Client: My target is a TusA family sulfurtransferase from the Terrabacteria group, with this sequence: MTGMTGSPPRILDLRGVGCPLNYVKCRVALDRAAPGERIEMWLDHGEPEENVPRSCEEDGIPVLLVEDSAQGYVRVVVERSEGS

My starting binder is a nanobody, numbered sequentially along its chain: QVQLVESGGGSVQAGGSLRLSCAASGKGFHPINMGWFRQAPGKEREGVAALRTLTGKTYYADSVKGRFTVSLDNAKNTVYLQMNSLKPEDTALYYCAATNSGRYPTIDPGEYDYWGQGTQVTVSA

The two are predicted to dock like this:
Amino acid sequence: MTGMTGSPPRILDLRGVGCPLNYVKCRVALDRAAPGERIEMWLDHGEPEENVPRSCEEDGIPVLLVEDSAQGYVRVVVERSEGS
Amino acid sequence: QVQLVESGGGSVQAGGSLRLSCAASGKGFHPINMGWFRQAPGKEREGVAALRTLTGKTYYADSVKGRFTVSLDNAKNTVYLQMNSLKPEDTALYYCAATNSGRYPTIDPGEYDYWGQGTQVTVSA
């Protein structure tokens, strides 16, 4: 993984957090992140897995990965944009 | 586990139309980019059209702009390719592809993890 975009994504565990609070926590974490920094969210199935990635993209936050984990949560990786 | 199944291929005369479908199935599959590719005998596989599932944004190869339209039925995880004004040079095996990663709709085949087996499109002069 030489030459990749830096450190592994920071984990934001949002299991058990419903909408819209999960998205609020996502946005707070991104506001505190450096430009280009990635955050990996752990989301419950159902409304969180559908709504959080869509809300990110609607707000111009790139969603880089959406993937089920073997542990039963959904991994979603997003990035703090440098700008649009 | 993840399957992409193309359908709708066939033979048509130049100027005609065809609509391809690609149904995605498999538990836990979250495609965020889906695309269409094609390969004619003796040629490299080339990208045709792509769609970002979260936004509906699309990207087309120059050779098909204005003639082909990609669209998505989110409820069914099914992507379509409407092909109008077909030309003999559109003759190829057409593949559907998908990935659960990436930033933009892309017609770069290296960005796609899942591939269908293809459906033949033949356009006669």
């Amino acid at each position: 993984m030489t030459g990749m975009t830096g450190s592994p994504p920071r984990i934001l565990d949002l299991r058990g957090v419903g909408c819209p609070l999960n998205y609020v926590k996502c946005r707070v974490a991104l506001d505190r992140a450096a430009p280009g920094e990635r955050i990996e969210m752990w989301l419950d199935h159902g409304e969180p897995e559908e709504n959080v990635p869509r809300s990110c993209e609607e707000d111009g936050i790139p969603v880089l990965l959406v993937e089920d984990s073997a542990q039963g949560y959904v991994r979603v990786v997003v990035e703090r944009s440098e700008g649009s | 586990q993840v399957q992409l199944v193309e359908s709708g291929g066939g033979s048509v005369q130049a100027g005609g139309s065809l609509r391809l479908s690609c149904a995605a199935s498999g538990k836990g599959f979250h495609p965020i980019n889906m695309g269409w590719f094609r390969q004619a005998p003796g040629k490299e596989r080339e990208g045709v059209a792509a769609l970002r599932t979260l936004t509906g944004k699309t990207y087309y190869a120059d050779s098909v702009k204005g003639r082909f339209t990609v669209s998505l039925d989110n409820a069914k995880n099914t992507v379509y390719l409407q092909m109008n004004s077909l030309k003999p040079e559109d003759t190829a095996l057409y593949y559907c592809a998908a990935t659960n990663s990436g930033r933009y709709p892309t017609i770069d085949p290296g960005e796609y993890d899942y591939w269908g087996q293809g459906t033949q499109v033949t356009v006669s002069a």

Where does it sit?

Consultant: On a site comprising the target's strand residues Leu64 to Asp68, Val74 and Glu79, helix residues Glu49, Pro53, Arg54 and Glu57, and loop residues His45, Pro62 and Val63. Every structure and binding outcome here is computed, and none is measured.

Client: In the binder's CDR3, Asn100 hydrogen-bonds to the backbone of target Val66, partly through its own backbone. Would p.Asn100Arg make the binder better?

Consultant: Probably not; predicted binding is far worse, and no reliable pose emerges. A long arginine may be unable to reproduce asparagine's close fit against the strand.

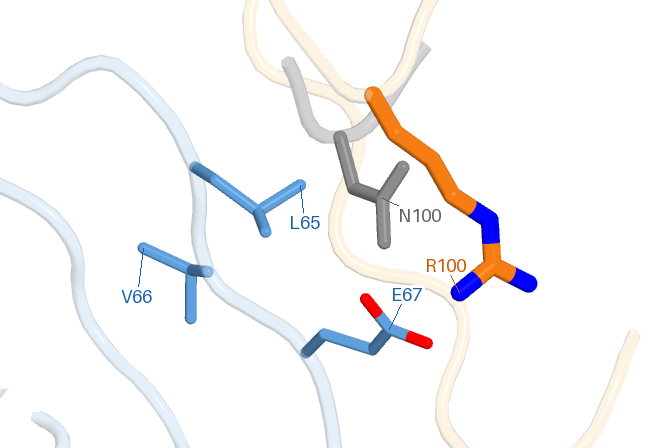
The change p.Asn100Arg beside target Leu65, Val66 and Glu67, with the old side chain gray, the new one orange and target residues blue. These views use one predicted model apiece and draw its polar contacts as dashes; the text goes by what most predictions agree on, which may be fewer bonds.

Client: Binder Arg52, in CDR2, forms a salt bridge with target Glu57 and a hydrogen bond to the Val63 backbone. Binder Arg103, in CDR3, pairs with target Glu79 and lies against Leu64, near the like-charged Arg38. Rate p.Arg52Ile with p.Arg103Leu.

Consultant: Very harmful, most likely, and the binder's placement becomes uncertain. Neither replacement can form a salt bridge, though this round cannot apportion the blame.

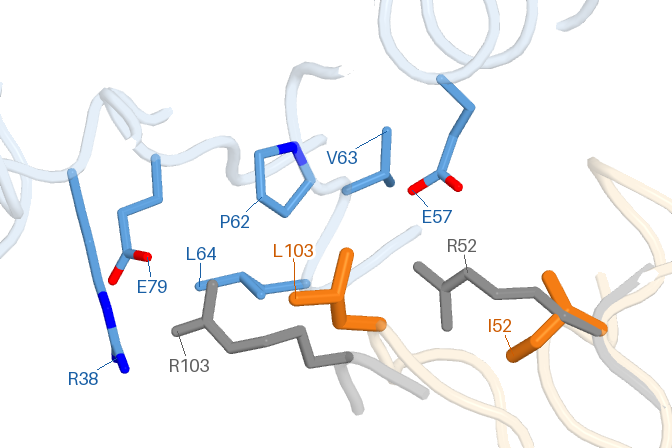
The changes p.Arg52Ile and p.Arg103Leu, laid onto the earlier pose, with target Arg38, Glu57, Pro62, Val63, Leu64 and Glu79.

Client: Gly28, in the binder's CDR1, only grazes target Asp68. Does p.Gly28Asn reduce the hold?

Consultant: Yes, the predicted hold is reduced. Asparagine rests against target His45 and Asp68, but those added contacts do not explain the loss.

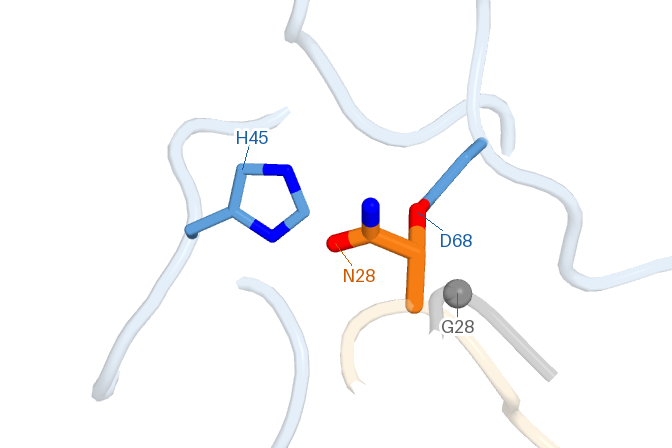
The change p.Gly28Asn with target His45 and Asp68.

Client: Would p.Gly28Thr, at that same lightly touching glycine, strengthen the grip?

Consultant: No, predicted binding stays roughly where it was. Threonine meets target Asp68 and hydrogen-bonds to it, perhaps only replacing a bond the acid could make with water.

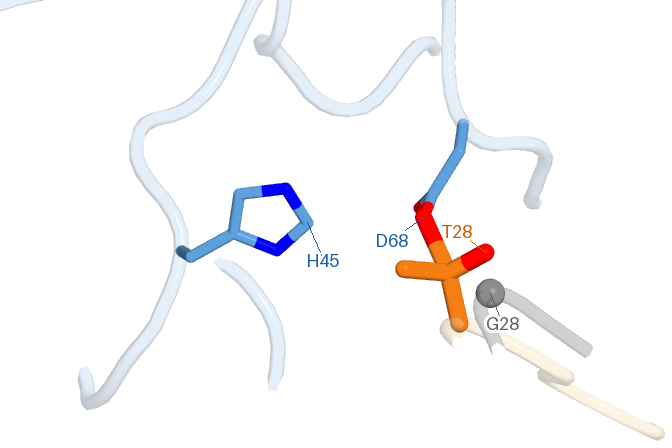
The change p.Gly28Thr with target His45 and Asp68.

Client: Would p.Arg103Tyr, replacing the arginine that touches target Leu64 and pairs with Glu79, make the binder better?

Consultant: Probably not; it looks worse in the prediction. Tyrosine contacts both target residues and hydrogen-bonds to Glu79. A neutral hydroxyl seems a poor substitute for a positive charge there.

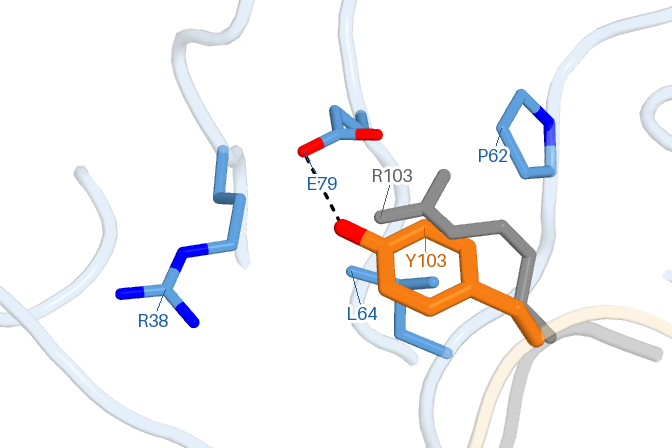
The change p.Arg103Tyr with target Arg38, Pro62, Leu64 and Glu79.

Client: Rate p.Gly28Val, again at the glycine skimming target Asp68.

Consultant: Neutral, most likely. Valine lies against target His45 and Asp68, while binder His30 switches its hydrogen bond from target Asp68 to Glu49. Simply filling this space appears to offer little.

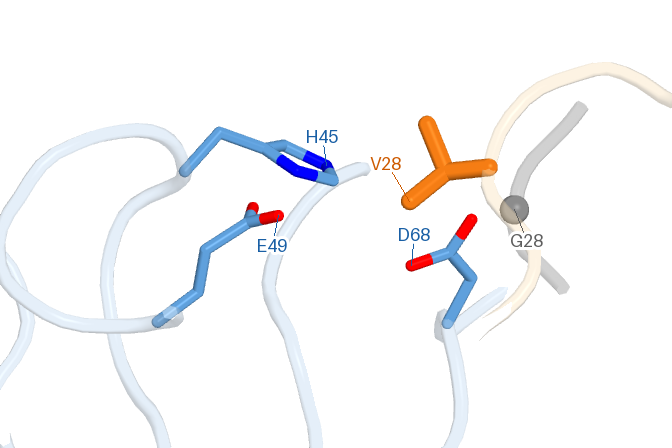
The change p.Gly28Val with target His45, Glu49 and Asp68.

Client: Binder Ile32, in CDR1, rests on target Val66. Does p.Ile32Leu reduce the hold?

Consultant: No, the predicted hold becomes firmer, and this is now the best design so far. Leucine reaches target Val63 and Leu65 as well as Val66, and binder His30 gains a hydrogen bond to target Glu49. Leucine branches farther from the backbone than isoleucine, which probably lets it cover more of this hydrophobic stretch.

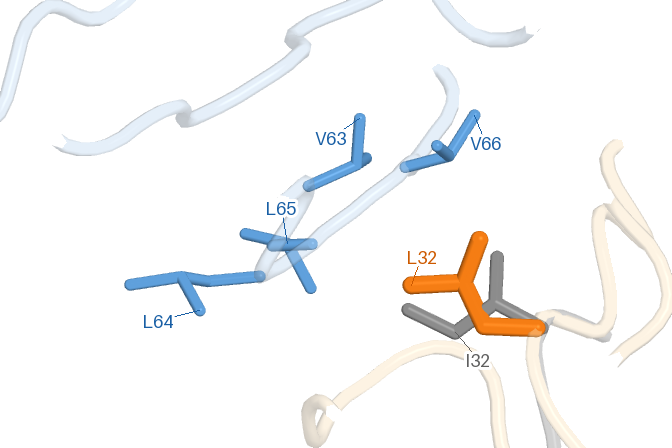
The change p.Ile32Leu with target Val63, Leu64, Leu65 and Val66.

Client: Keeping Leu32, would p.Thr55Ile strengthen the grip? That CDR2 threonine leans on target Glu57.

Consultant: No, computed binding hardly moves, so threonine stays. Isoleucine leans on the same glutamate, which presumably offers little reward for extra hydrophobic surface.

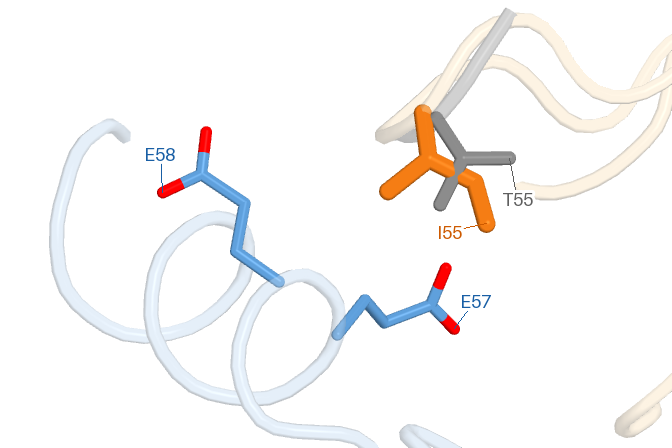
The change p.Thr55Ile with target Glu57 and Glu58.

Client: Binder Leu32 covers target Val63, Leu65 and Val66, and binder Gly102, in CDR3, shares a backbone hydrogen bond with target Leu64. Would p.Leu32Phe with p.Gly102Ile make the binder better?

Consultant: Probably not; the prediction is far worse, with no dependable binding arrangement. Both add bulk next to the target strand, so either or both could crowd it.

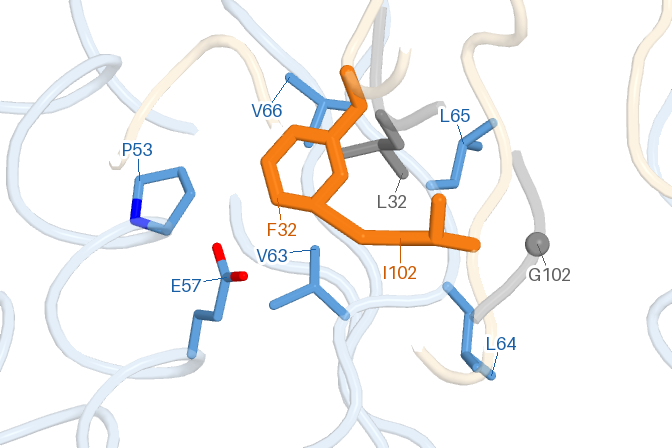
The changes p.Leu32Phe and p.Gly102Ile with target Pro53, Glu57 and Val63 to Val66.

Client: Rate p.Asn100Tyr with p.Arg103Leu. The old residues bond to the target's Val66 backbone and Glu79, respectively.

Consultant: Severely harmful, most likely, and the complex cannot be modelled with confidence. Losing the asparagine's fit, the arginine's charge or both could be responsible.

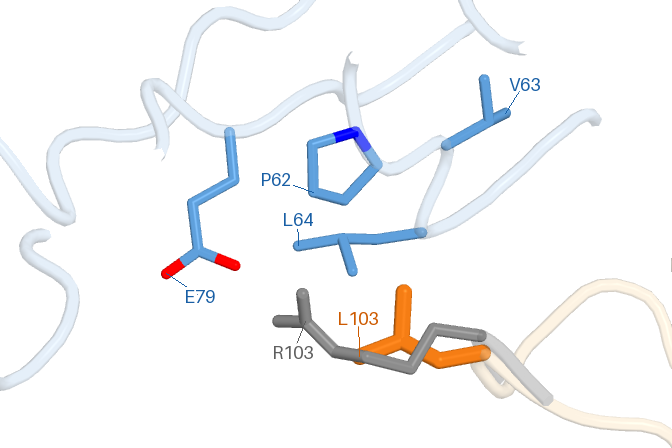
The change p.Arg103Leu with target Pro62, Val63, Leu64 and Glu79.

Client: Binder Gly110, in CDR3, has no lasting contact with the target. Does p.Gly110Ser reduce the hold?

Consultant: No, the predicted hold is essentially unaffected, and glycine stays. Serine also makes no consistent contact. Binder Arg103 is no longer close to target Arg38, without evident benefit.

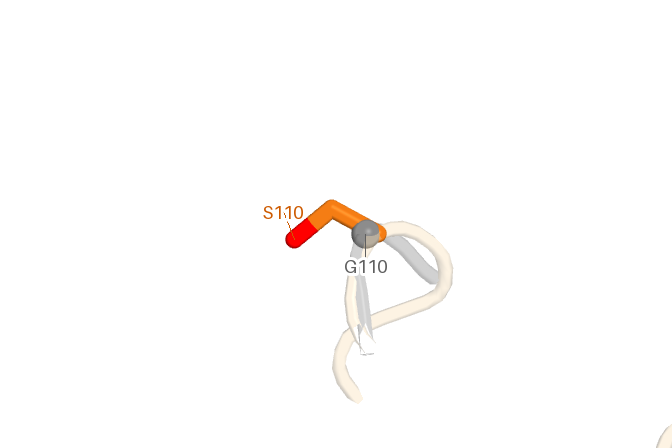
The change p.Gly110Ser, with no target residue near enough to draw.

Client: Binder Leu54, in CDR2, nestles against target Pro53, Glu57 and Val63. Would p.Leu54Gln strengthen the grip?

Consultant: No, it greatly weakens the predicted grip and leaves the pose unresolved. Proline and valine present nonpolar surfaces, where a polar amide would probably shed water without finding a good partner.

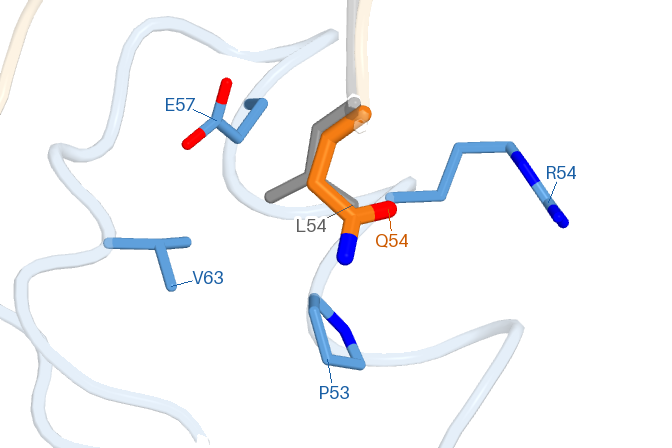
The change p.Leu54Gln with target Pro53, Arg54, Glu57 and Val63.

Client: Would p.Gly28His with p.Pro105Val make the binder better? The glycine brushes target Asp68, and the CDR3 proline has no regular target contact.

Consultant: Probably, yes; predicted binding improves, and both changes join Leu32 in the best design so far. Histidine lies against target His45 and Asp68, binder His30 loses its hydrogen bond to that aspartate, and the valine makes no lasting contact. The histidine might help directly, or the valine through loop shape, but neither can be credited alone.

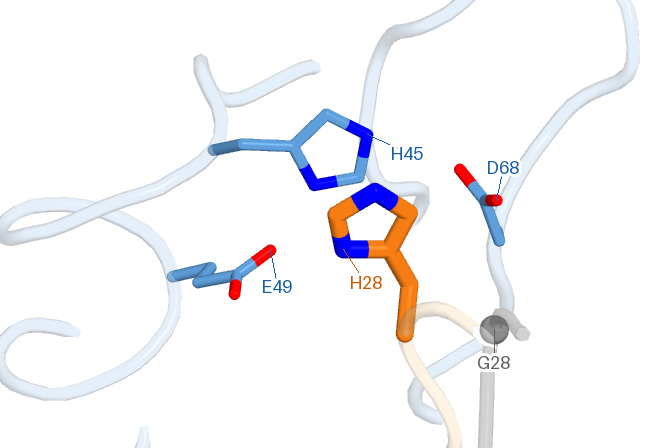
The change p.Gly28His with target His45, Glu49 and Asp68.

Client: Binder Leu54 now touches target Pro53, Arg54, Glu57 and Val63, while binder Gly102 bonds to the backbone of target Leu64. Rate p.Leu54Phe with p.Gly102Phe.

Consultant: Very harmful, most likely, with no trustworthy pose. An aromatic ring may be too large at either position, and the pair does not reveal which.

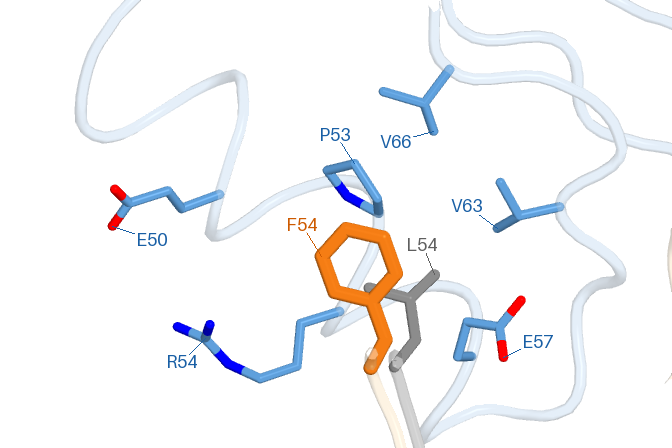
The change p.Leu54Phe with target Glu50, Pro53, Arg54, Glu57, Val63 and Val66.

Client: Binder His28 sits against target His45 and Asp68. Does p.His28Arg reduce the hold?

Consultant: No, the predicted hold becomes firmer, making this the best design so far. Arginine keeps those contacts, hydrogen-bonds to target His45 and forms salt bridges with Glu49 and Asp68. Binder His30 leaves target Glu49, touches Glu67 and regains its bond to Asp68. A long, positive side chain seems well matched to this acidic patch.

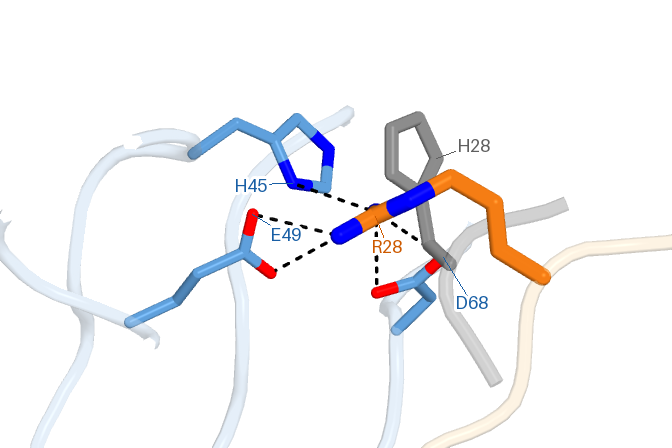
The change p.His28Arg with target His45, Glu49 and Asp68.

Client: Binder Arg28 now engages target His45, Glu49 and Asp68, and binder Arg52 holds target Glu57 and the Val63 backbone. Would p.Arg28Leu with p.Arg52Ser strengthen the grip?

Consultant: No, the predicted grip is far weaker, and no convincing pose is found. The pair removes positive charge opposite separate acidic patches, a plausible cause, though each change's share is unknown.

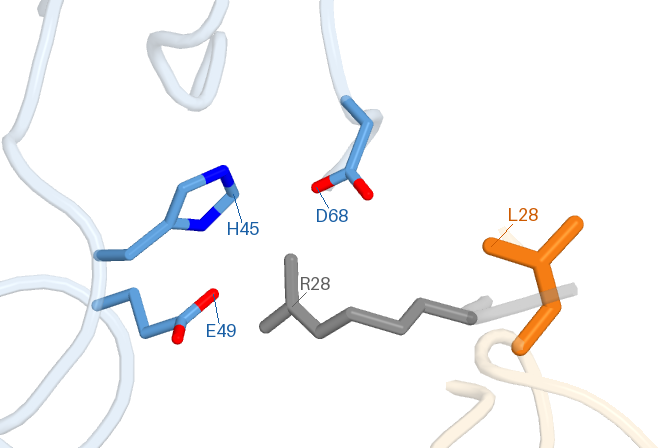
The change p.Arg28Leu, laid onto the earlier pose, with target His45, Glu49 and Asp68.

Client: Would p.Arg103Leu on its own make the binder better? The arginine still touches target Leu64 and pairs with Glu79.

Consultant: Probably not; the computed result is far worse. Leucine contacts target Pro62 and Leu64, but the salt bridge is gone. Together with the tyrosine result, this suggests that hydrophobic contact cannot replace the charge pairing.

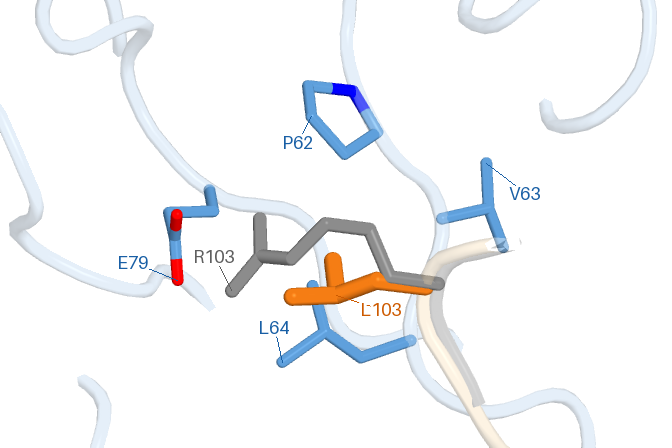
The change p.Arg103Leu with target Pro62, Val63, Leu64 and Glu79.

Client: Rate p.Gly102Glu, at the glycine whose backbone bonds to that of target Leu64.

Consultant: Severely harmful, most likely, and the pose becomes unreliable. The backbone pairing may need glycine's small size or flexibility, which would also fit the rounds containing isoleucine or phenylalanine here. Negative charge near an acidic surface could add to the cost.

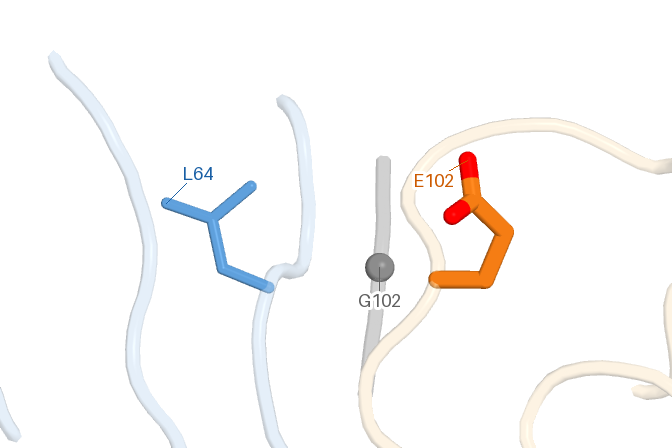
The change p.Gly102Glu with target Leu64.

Client: Does p.Arg28Tyr reduce the hold? It replaces the arginine bonded to target His45, Glu49 and Asp68.

Consultant: Yes, the predicted hold is reduced. Tyrosine still lies against target His45 and Asp68, but without the salt bridges or the bond to His45. Binder His30 shifts from target Glu67 and Asp68 back to Glu49. Bulk alone apparently cannot match arginine's charge and hydrogen bonding.

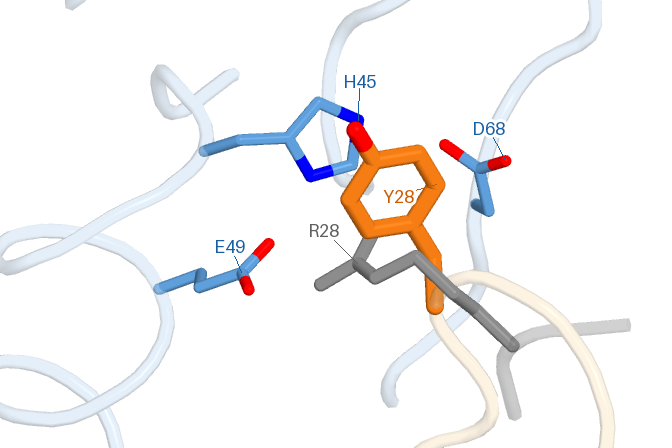
The change p.Arg28Tyr with target His45, Glu49 and Asp68.

Client: Which design is best overall?

Consultant: The one carrying p.Gly28Arg, p.Ile32Leu and p.Pro105Val. It is predicted to bind far better than the starting design, with a confidently modelled interface: QVQLVESGGGSVQAGGSLRLSCAASGKRFHPLNMGWFRQAPGKEREGVAALRTLTGKTYYADSVKGRFTVSLDNAKNTVYLQMNSLKPEDTALYYCAATNSGRYVTIDPGEYDYWGQGTQVTVSA

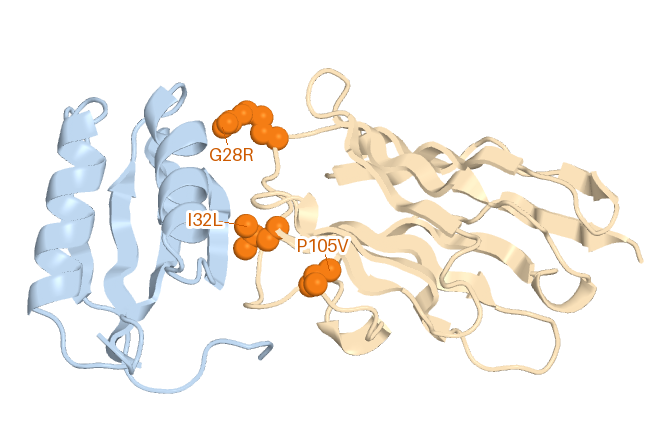
The whole final complex, with the target pale blue, the binder pale orange and side chains that differ from the start as orange spheres.

Client: What does this target want from a binder?

Consultant: The predictions favor a close fit along the target's hydrophobic stretch from Val63 to Val66, with positive charges for the surrounding acids. In the binder, Asn100 and Gly102 bond to that stretch's backbone, Leu32 covers it, and Leu54 fits against target Pro53 and Val63.

Binder Arg28 pairs with target Glu49 and Asp68, and binder Arg103 with target Glu79. Binder Arg52 does likewise with target Glu57, although it is never changed alone. Binder His30 adds contact along target Val66 to Asp68. Binder positions 55 and 110 tolerate the substitutions tried, and Val105's own contribution is unknown.

The predictions argue against enlarging binder Asn100 or Gly102, putting a polar residue in place of Leu54, or trading the arginines for neutral side chains, even ones that still touch the target.